Engineer: A lone glutamate sits near the end of a largely hydrophobic helical stretch in this site. The target is a SpoIIAA-like protein from Flavobacteriia.

Its sequence is MNITYEKHSLYPEAILIRNFVGKVVANDIIESWKYLYKHQLINDSTKGLINNLQGCELMMDLESFTLLLNYMKSMKYIKNIKIAVIADNPKTIIFPILGHEQERELNIKPFSTMDAAVNWVLLDMSV

The starting two-helix minibinder is SRRRRLSDEEEAAEKFDRIADIAAERYRAIKRALKDGESEESFRLRVEKLIKEIERLWDREFGR

Structure prediction before any mutation:
């Protein structure tokens, strides 16, 4: 499992991208959140975090999802950013949906493409 | 080719969005049942069943 981080080429101040490779467990995601906080990769300018899970196997069950969700809701700034998930399989769709439906302050949503995710994070009020 | 590619993308996005909407609506119903007194074990089983239902919907729309 590997996670890499990059700023979006067109919106480097607003969008951070997390690229996931391999089999991903909940603790990997929790540790990644700790890393982002420690190194201030998410800050007051950040509008959204795009999790690219294409090609990944999400090793998530209800118990591990609950642990991840509890961690995420403990972060004070989580309600201030949008979290897009680029999804290509059922688990990468369902768990973001469950997360948002369980915690409405968690602005998380799955998308089939990077373009859709970017557009949603940057959402124009004229939409 | 280009016309076919654009149609495939629109169709895929519609299928994706429909599956996401179904998941959200069914999960809200499961949450209401828990709030109305259904056991935590029954809630867990319903959510696990929902995950399997979404897997089947995905396979129908995108897979096999």
């Amino acid at each position: 499992m590997n996670i890499t981080y990059e700023k979006h080429s067109l919106y480097p101040e607003a969008i951070l991208i997390r690229n996931f490779v391999g089999k991903v467990v909940a603790n990997d995601i929790i540790e990644s959140w700790k890393y982002l906080y420690k190194h201030q990769l998410i800050n007051d300018s950040t509008k959204g975090l795009i999790n690219n899970l294409q090609g990944c196997e999400l090793m998530m069950d209800l118990e591990s999802f609950t642990l991840l969700l509890n961690y995420m809701k403990s972060m004070k700034y989580i309600k201030n950013i949008k979290i897009a998930v680029i999804a290509d399989n059922p688990k990468t769709i369902i768990f973001p949906i469950l997360g948002h439906e369980q915690e409405r302050e968690l602005n998380i949503k799955p998308f089939s493409t990077m373009d859709a995710a970017v557009n949603w994070v940057l959402l124009d009020m004229s939409v | 080719s280009r016309r076919r590619r654009l149609s495939d993308e629109e169709e895929a996005a519609e299928k994706f969005d429909r599956i996401a909407d179904i998941a959200a609506e069914r999960y809200r119903a499961i949450k209401r049942a828990l709030k109305d007194g259904e056991s935590e074990e029954s809630f867990r089983l319903r959510v696990e069943k929902l995950i399997k239902e979404i897997e089947r919907l995905w396979d129908r729309e995108f897979g096999r």

Analyst: Every structure and effect on binding discussed here is predicted by computation, not measured.

Engineer: The first step is F16I+I51F. Binder Phe16 nestles among target Ala87, Ile93, Pro110, Phe111 and Ser112, while Ile51 meets target Ile94 and Phe95. What happens?

Analyst: The result is a far poorer predicted binder. Ile16 keeps only target Ile93 and Ser112, while Phe51 adds target Leu98. Losing the broad ring at 16 probably outweighs that gain.

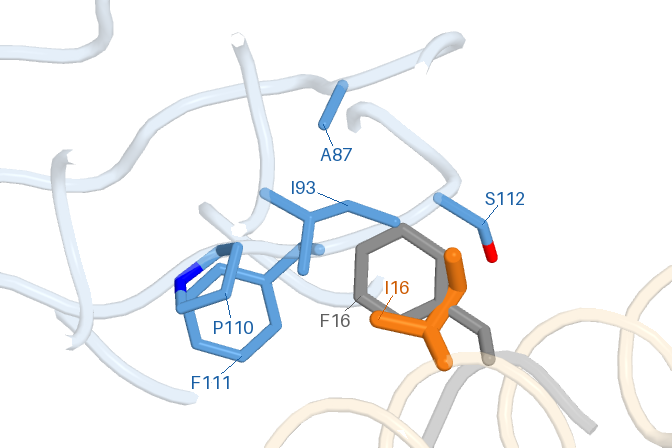
F16I beside target Ile93, Pro110 and Phe111, with the old side chain gray, the new one orange and target residues blue. Only one of the repeated predictions is pictured each time, with dashes for its possible hydrogen bonds; the text goes by what most predictions agree on, which may be fewer bonds.

Engineer: What about A20S+R28Y? Binder Ala20 rests on target Ile97, and Arg28 forms a salt bridge with target Glu101.

Analyst: This too is a far poorer predicted binder. Ser20 only grazes a nonpolar patch, and Tyr28 hardly reaches the glutamate. A poorly placed hydroxyl and the lost charge pairing may both contribute.

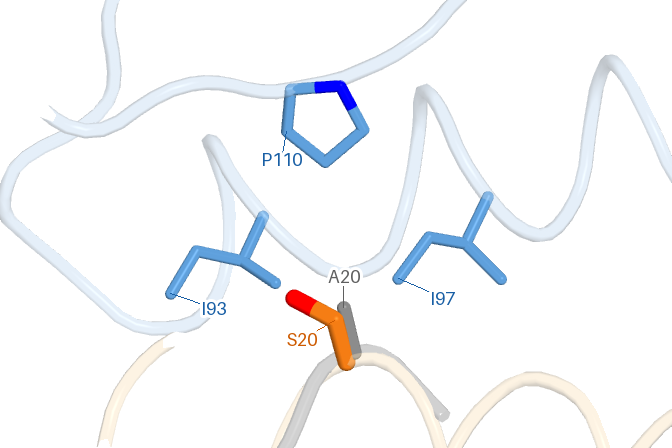
A20S with target Ile93, Ile97 and Pro110.

Engineer: And V47A+L50E, where the old residues contact target Leu62 and Ile94, respectively?

Analyst: It is a poorer predicted binder, so the starting sequence remains the working design. Ala47 just brushes target Leu62, Glu50 has no stable partner, and several first-helix contacts disappear. Less hydrophobic support plausibly loosens the fit.

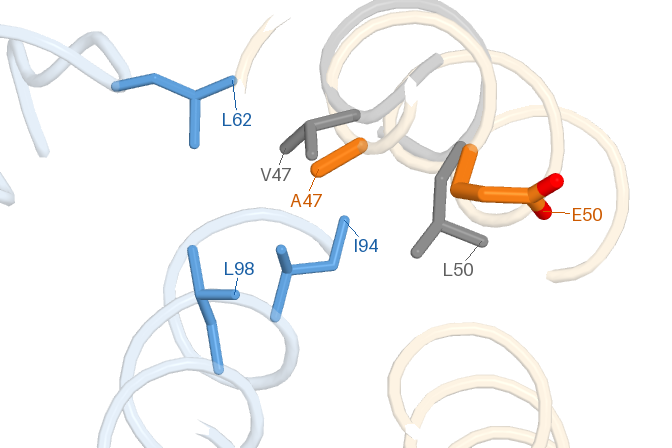
V47A+L50E with target Leu62, Ile94 and Leu98.

Engineer: Binder Glu55 lies against target Pro90. What does E55F do?

Analyst: Predicted binding is about the same. The ring also reaches target Lys91, without evident benefit.

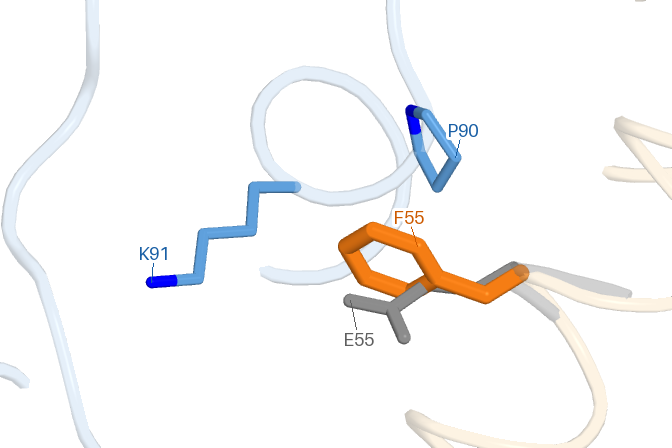
E55F with target Pro90 and Lys91.

Engineer: How does K31L fare? Binder Lys31 hydrogen-bonds to the backbone of target Glu101.

Analyst: It gives a better predicted binder, which becomes the working design. Leu31 packs against that glutamate, though binder Ala20 eases off target Ile97. Nonpolar contact may be worth more here than a hydrogen bond that competes with water.

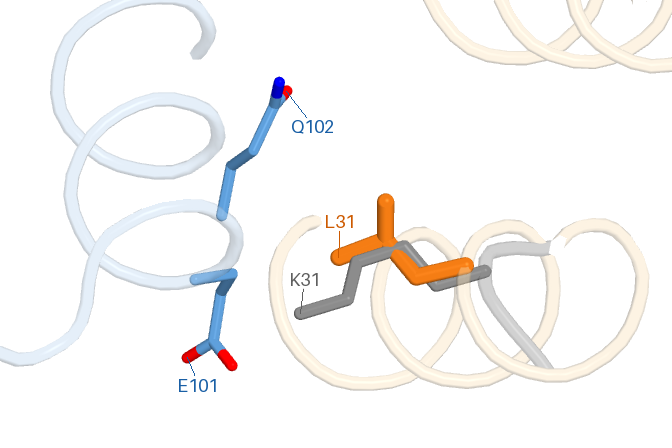
K31L with target Glu101 and Gln102.

Engineer: Next is A12Y+Y27A. Binder Ala12 has no lasting contact, while Tyr27 lies on target Leu98 and Glu101 and hydrogen-bonds to Gln102.

Analyst: This is a better predicted binder, and both changes carry forward. Tyr12 meets target Ser112, while Ala27 only skims the surface. Binder Phe43 and Ile54 gain target Leu62 and Pro90, respectively. Either the added ring or a resettling of the helices could be responsible.

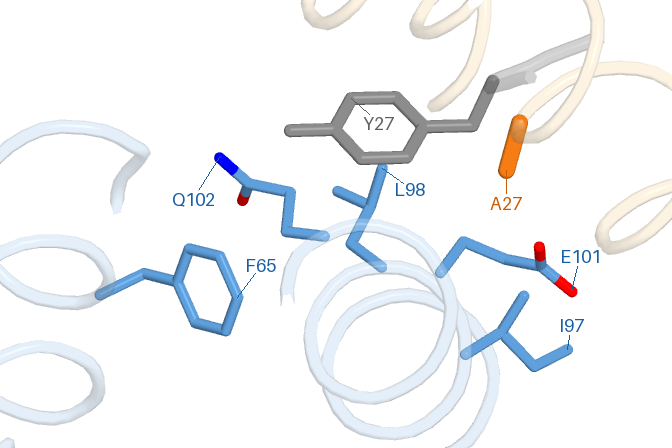
Y27A with target Ile97, Leu98, Glu101 and Gln102.

Engineer: Binder Ala13 grazes target Ser112. What comes of A13E?

Analyst: It is a comparable predicted binder and is not kept. Glu13 makes only glancing contact with target Ser112, Thr113 and Ala116, probably too little to matter.

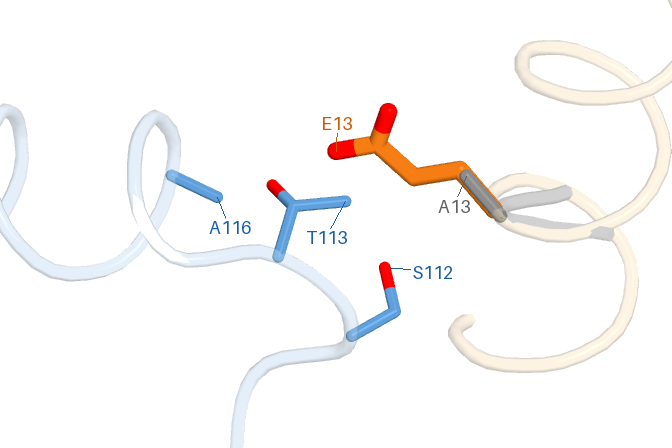
A13E with target Ser112, Thr113 and Ala116.

Engineer: And E11Q+E55A? Binder Glu11 has no regular partner on the target, and Glu55 touches target Pro90.

Analyst: The prediction hardly moves. Gln11 stays out of the interface and Ala55 still meets the proline, suggesting that neither charge is needed.

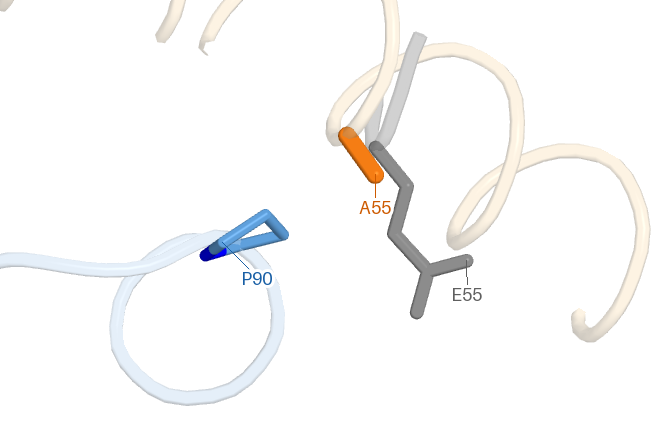
E55A with target Pro90.

Engineer: Then comes A27I+I51F. Binder Ala27 skims target Ile97, Leu98 and Glu101, and Ile51 sits on target Ile94 and Phe95.

Analyst: The pair makes a better predicted binder and joins the working design. Ile27 rests against the residues alanine only skimmed, and Phe51 adds target Lys91. Fuller hydrophobic packing is the likely reason, though neither change is isolated. Since I51F also appears in the first step, F16I looks the likelier cause of that loss.

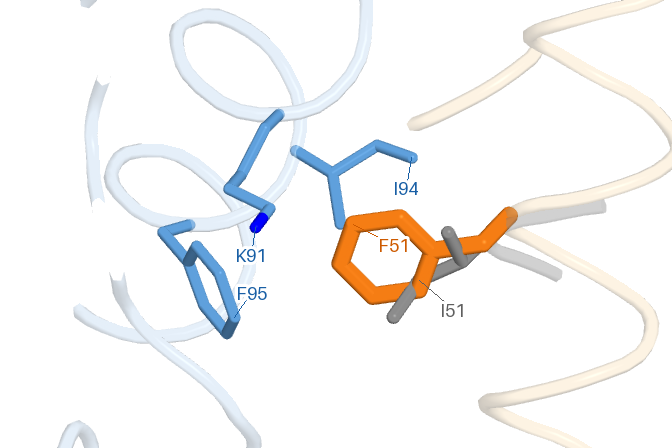
I51F with target Lys91, Ile94 and Phe95.

Engineer: What about A20V+F43Y? Binder Ala20 lightly touches target Ile93 and Ile97, and Phe43 leans on target Leu62.

Analyst: It is neither a better nor a poorer predicted binder. Val20 reaches target Pro110, and Tyr43 keeps the leucine contact. These modest additions seem tolerated, but are not adopted.

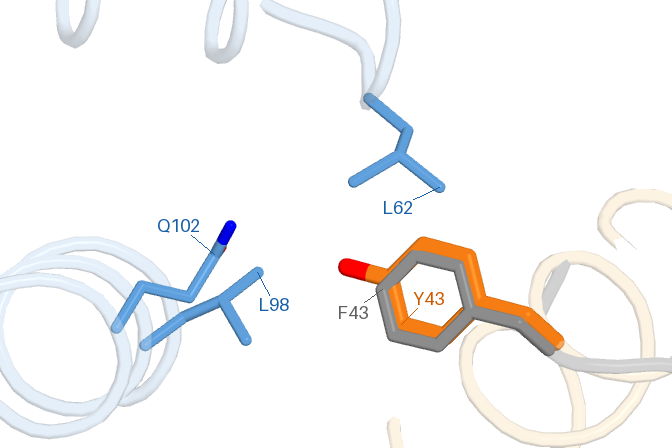
F43Y with target Leu62, Leu98 and Gln102.

Engineer: What does E55I do to the contact between binder Glu55 and target Pro90?

Analyst: Predicted binding stays level. Ile55 touches the same proline, which apparently gains nothing from a more hydrophobic neighbor.

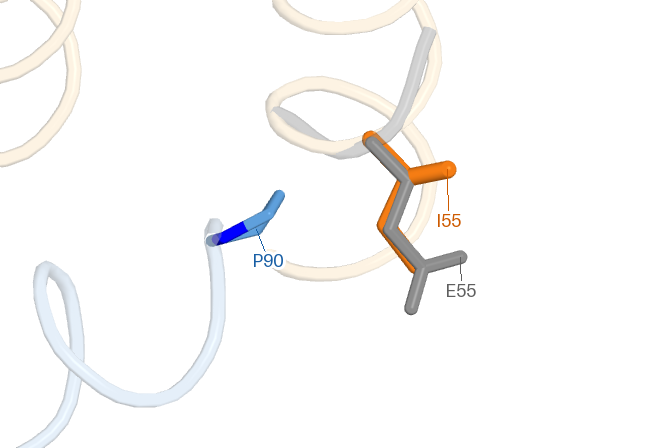
E55I with target Pro90.

Engineer: And A13I+L31I? Binder Ala13 brushes target Ser112, while Leu31 now contacts target Glu101 and Gln102.

Analyst: This is a similar predicted binder, so the working design stands. Ile13 meets target Thr113, and Ile31 keeps both of leucine's partners, suggesting that exact branching matters little there.

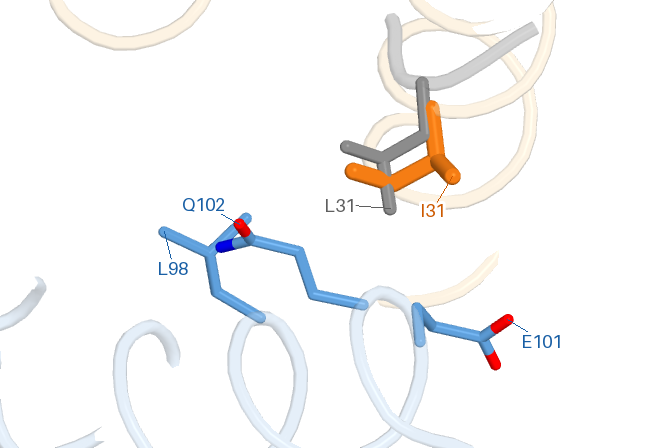
L31I with target Leu98, Glu101 and Gln102.

Engineer: Next is R28Q+L31F. Binder Arg28 pairs with the charge of target Glu101, and Leu31 covers target Glu101 and Gln102.

Analyst: Predicted binding is much the same, and neither change stays. Gln28 hydrogen-bonds to the glutamate and Phe31 retains both contacts, though binder Phe43 leaves target Leu62. The hydrogen bond may substitute for the salt bridge, which tyrosine at 28 could not do.

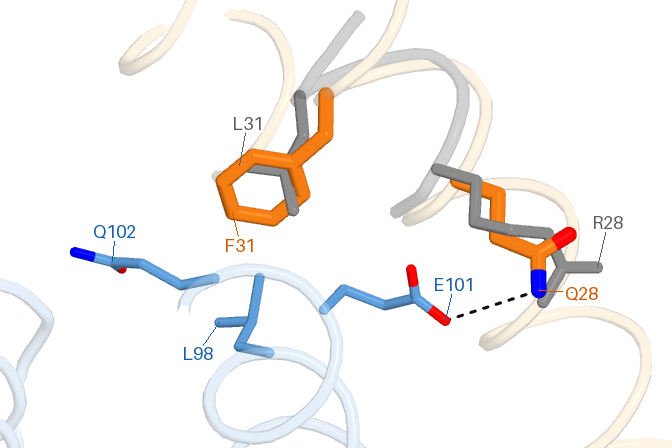
R28Q+L31F with target Leu98, Glu101 and Gln102.

Engineer: How does E55F fare in this working design, with binder Glu55 still on target Pro90?

Analyst: Again it is an equivalent predicted binder. This time Phe55 contacts only the proline, reinforcing the impression of a permissive position.

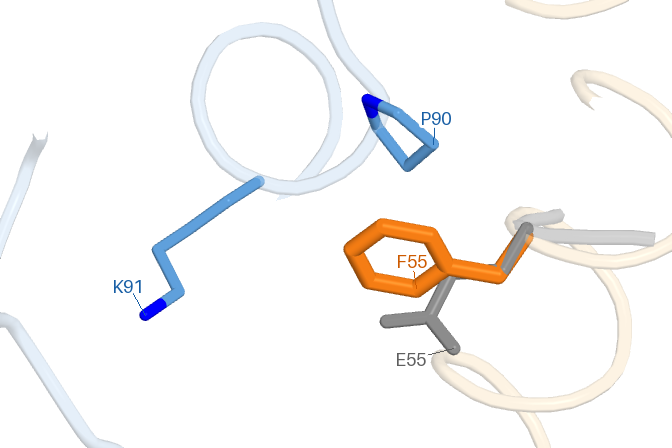
E55F with target Pro90 and Lys91.

Engineer: What about I27H+F51V? Binder Ile27 sits against target Ile97, Leu98 and Glu101, and Phe51 spans target Lys91, Ile94 and Phe95.

Analyst: That is a far poorer predicted binder. His27 trades target Ile97 for Gln102, and Val51 keeps only target Ile94, which binder Ile54 no longer contacts. A polar ring and a shorter side chain probably leave the hydrophobic stretch poorly covered.

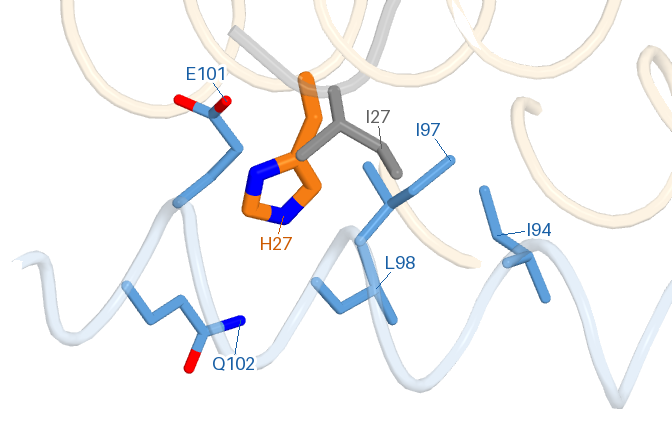
I27H with target Ile97, Leu98, Glu101 and Gln102.

Engineer: And Y12F+A13W? Binder Tyr12 rests on target Ser112, which Ala13 just reaches.

Analyst: The outcome is a poorer predicted binder. Phe12 still meets the serine, and Trp13 grazes target Ser112 and Thr113. The contacts do not explain the decline.

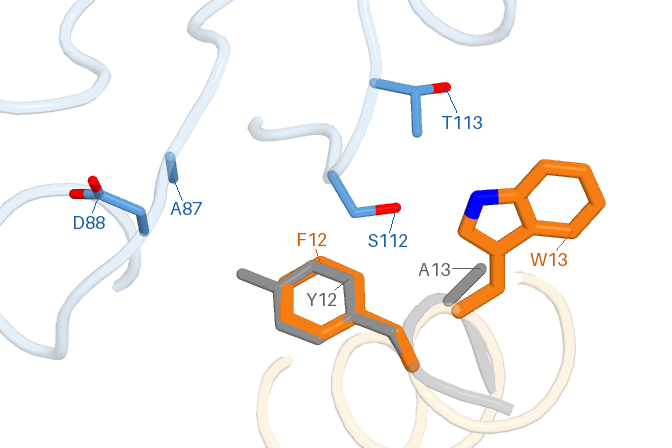
Y12F+A13W with target Ala87, Asp88, Ser112 and Thr113.

Engineer: Then comes Y12R+I27Y, starting from binder Tyr12 on target Ser112 and Ile27 on target Ile97, Leu98 and Glu101.

Analyst: It is a poorer predicted binder. Arg12 finds no stable contact. Tyr27 regains its hydrogen bond to target Gln102 but misses Ile97, and binder Arg28 comes near the like-charged target Arg104. Lost packing and repulsion may outweigh the restored bond.

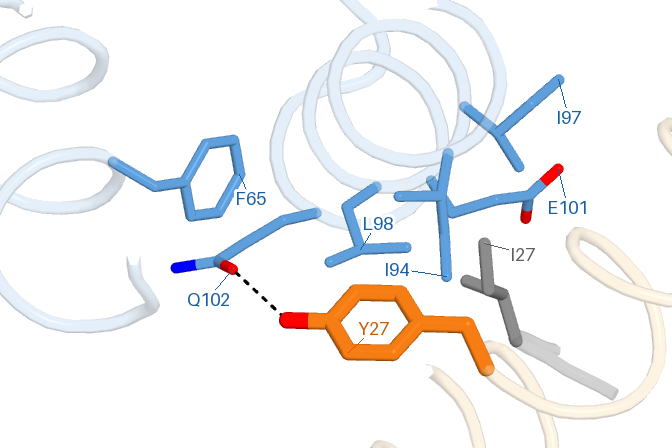
I27Y with target Ile97, Leu98, Glu101 and Gln102.

Engineer: Binder Ile54 touches target Pro90 and Ile94. What does I54V do?

Analyst: It leaves predicted binding about level and is not kept. Val54 holds both contacts, so the extra carbon seems dispensable.

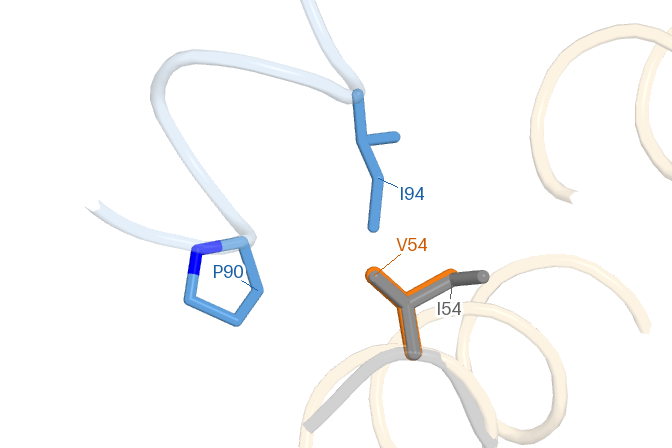
I54V with target Pro90 and Ile94.

Engineer: Which design comes out best overall?

Analyst: The one carrying A12Y+Y27I+K31L+I51F, a far better predicted binder than the start, with a confidently modelled interface.

Its sequence is SRRRRLSDEEEYAEKFDRIADIAAERIRAILRALKDGESEESFRLRVEKLFKEIERLWDREFGR

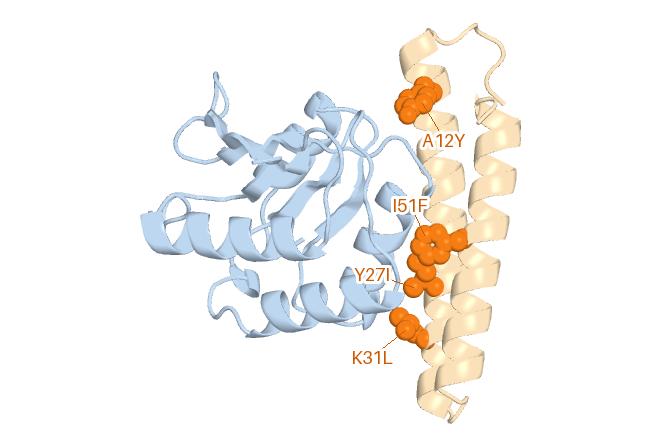
The final complex, with the target pale blue, the binder pale orange and side chains that differ from the start as orange spheres.

Engineer: What does this target want from a binder?

Analyst: The predictions favor broad hydrophobic coverage: an aromatic ring at binder position 16 against target Ile93, Pro110 and Phe111, isoleucine at 27 against target Ile97 and Leu98, and phenylalanine at 51 over target Ile94 and Phe95. Binder Val47 and Leu50 add nonpolar support, and Trp58, never varied, covers the region around target Pro90.

Around target Glu101, they favor a nonpolar side chain at binder position 31 and a salt bridge or hydrogen bond from 28. Tyrosine at 12 appears to suit target Ser112, while binder position 55 accepts varied side chains and 54 tolerates valine.

Although the evidence comes from paired changes, the predictions argue against shrinking binder residues 16, 47 or 51, placing polar groups at 20, 27 or 50, or leaving target Glu101 without a polar partner.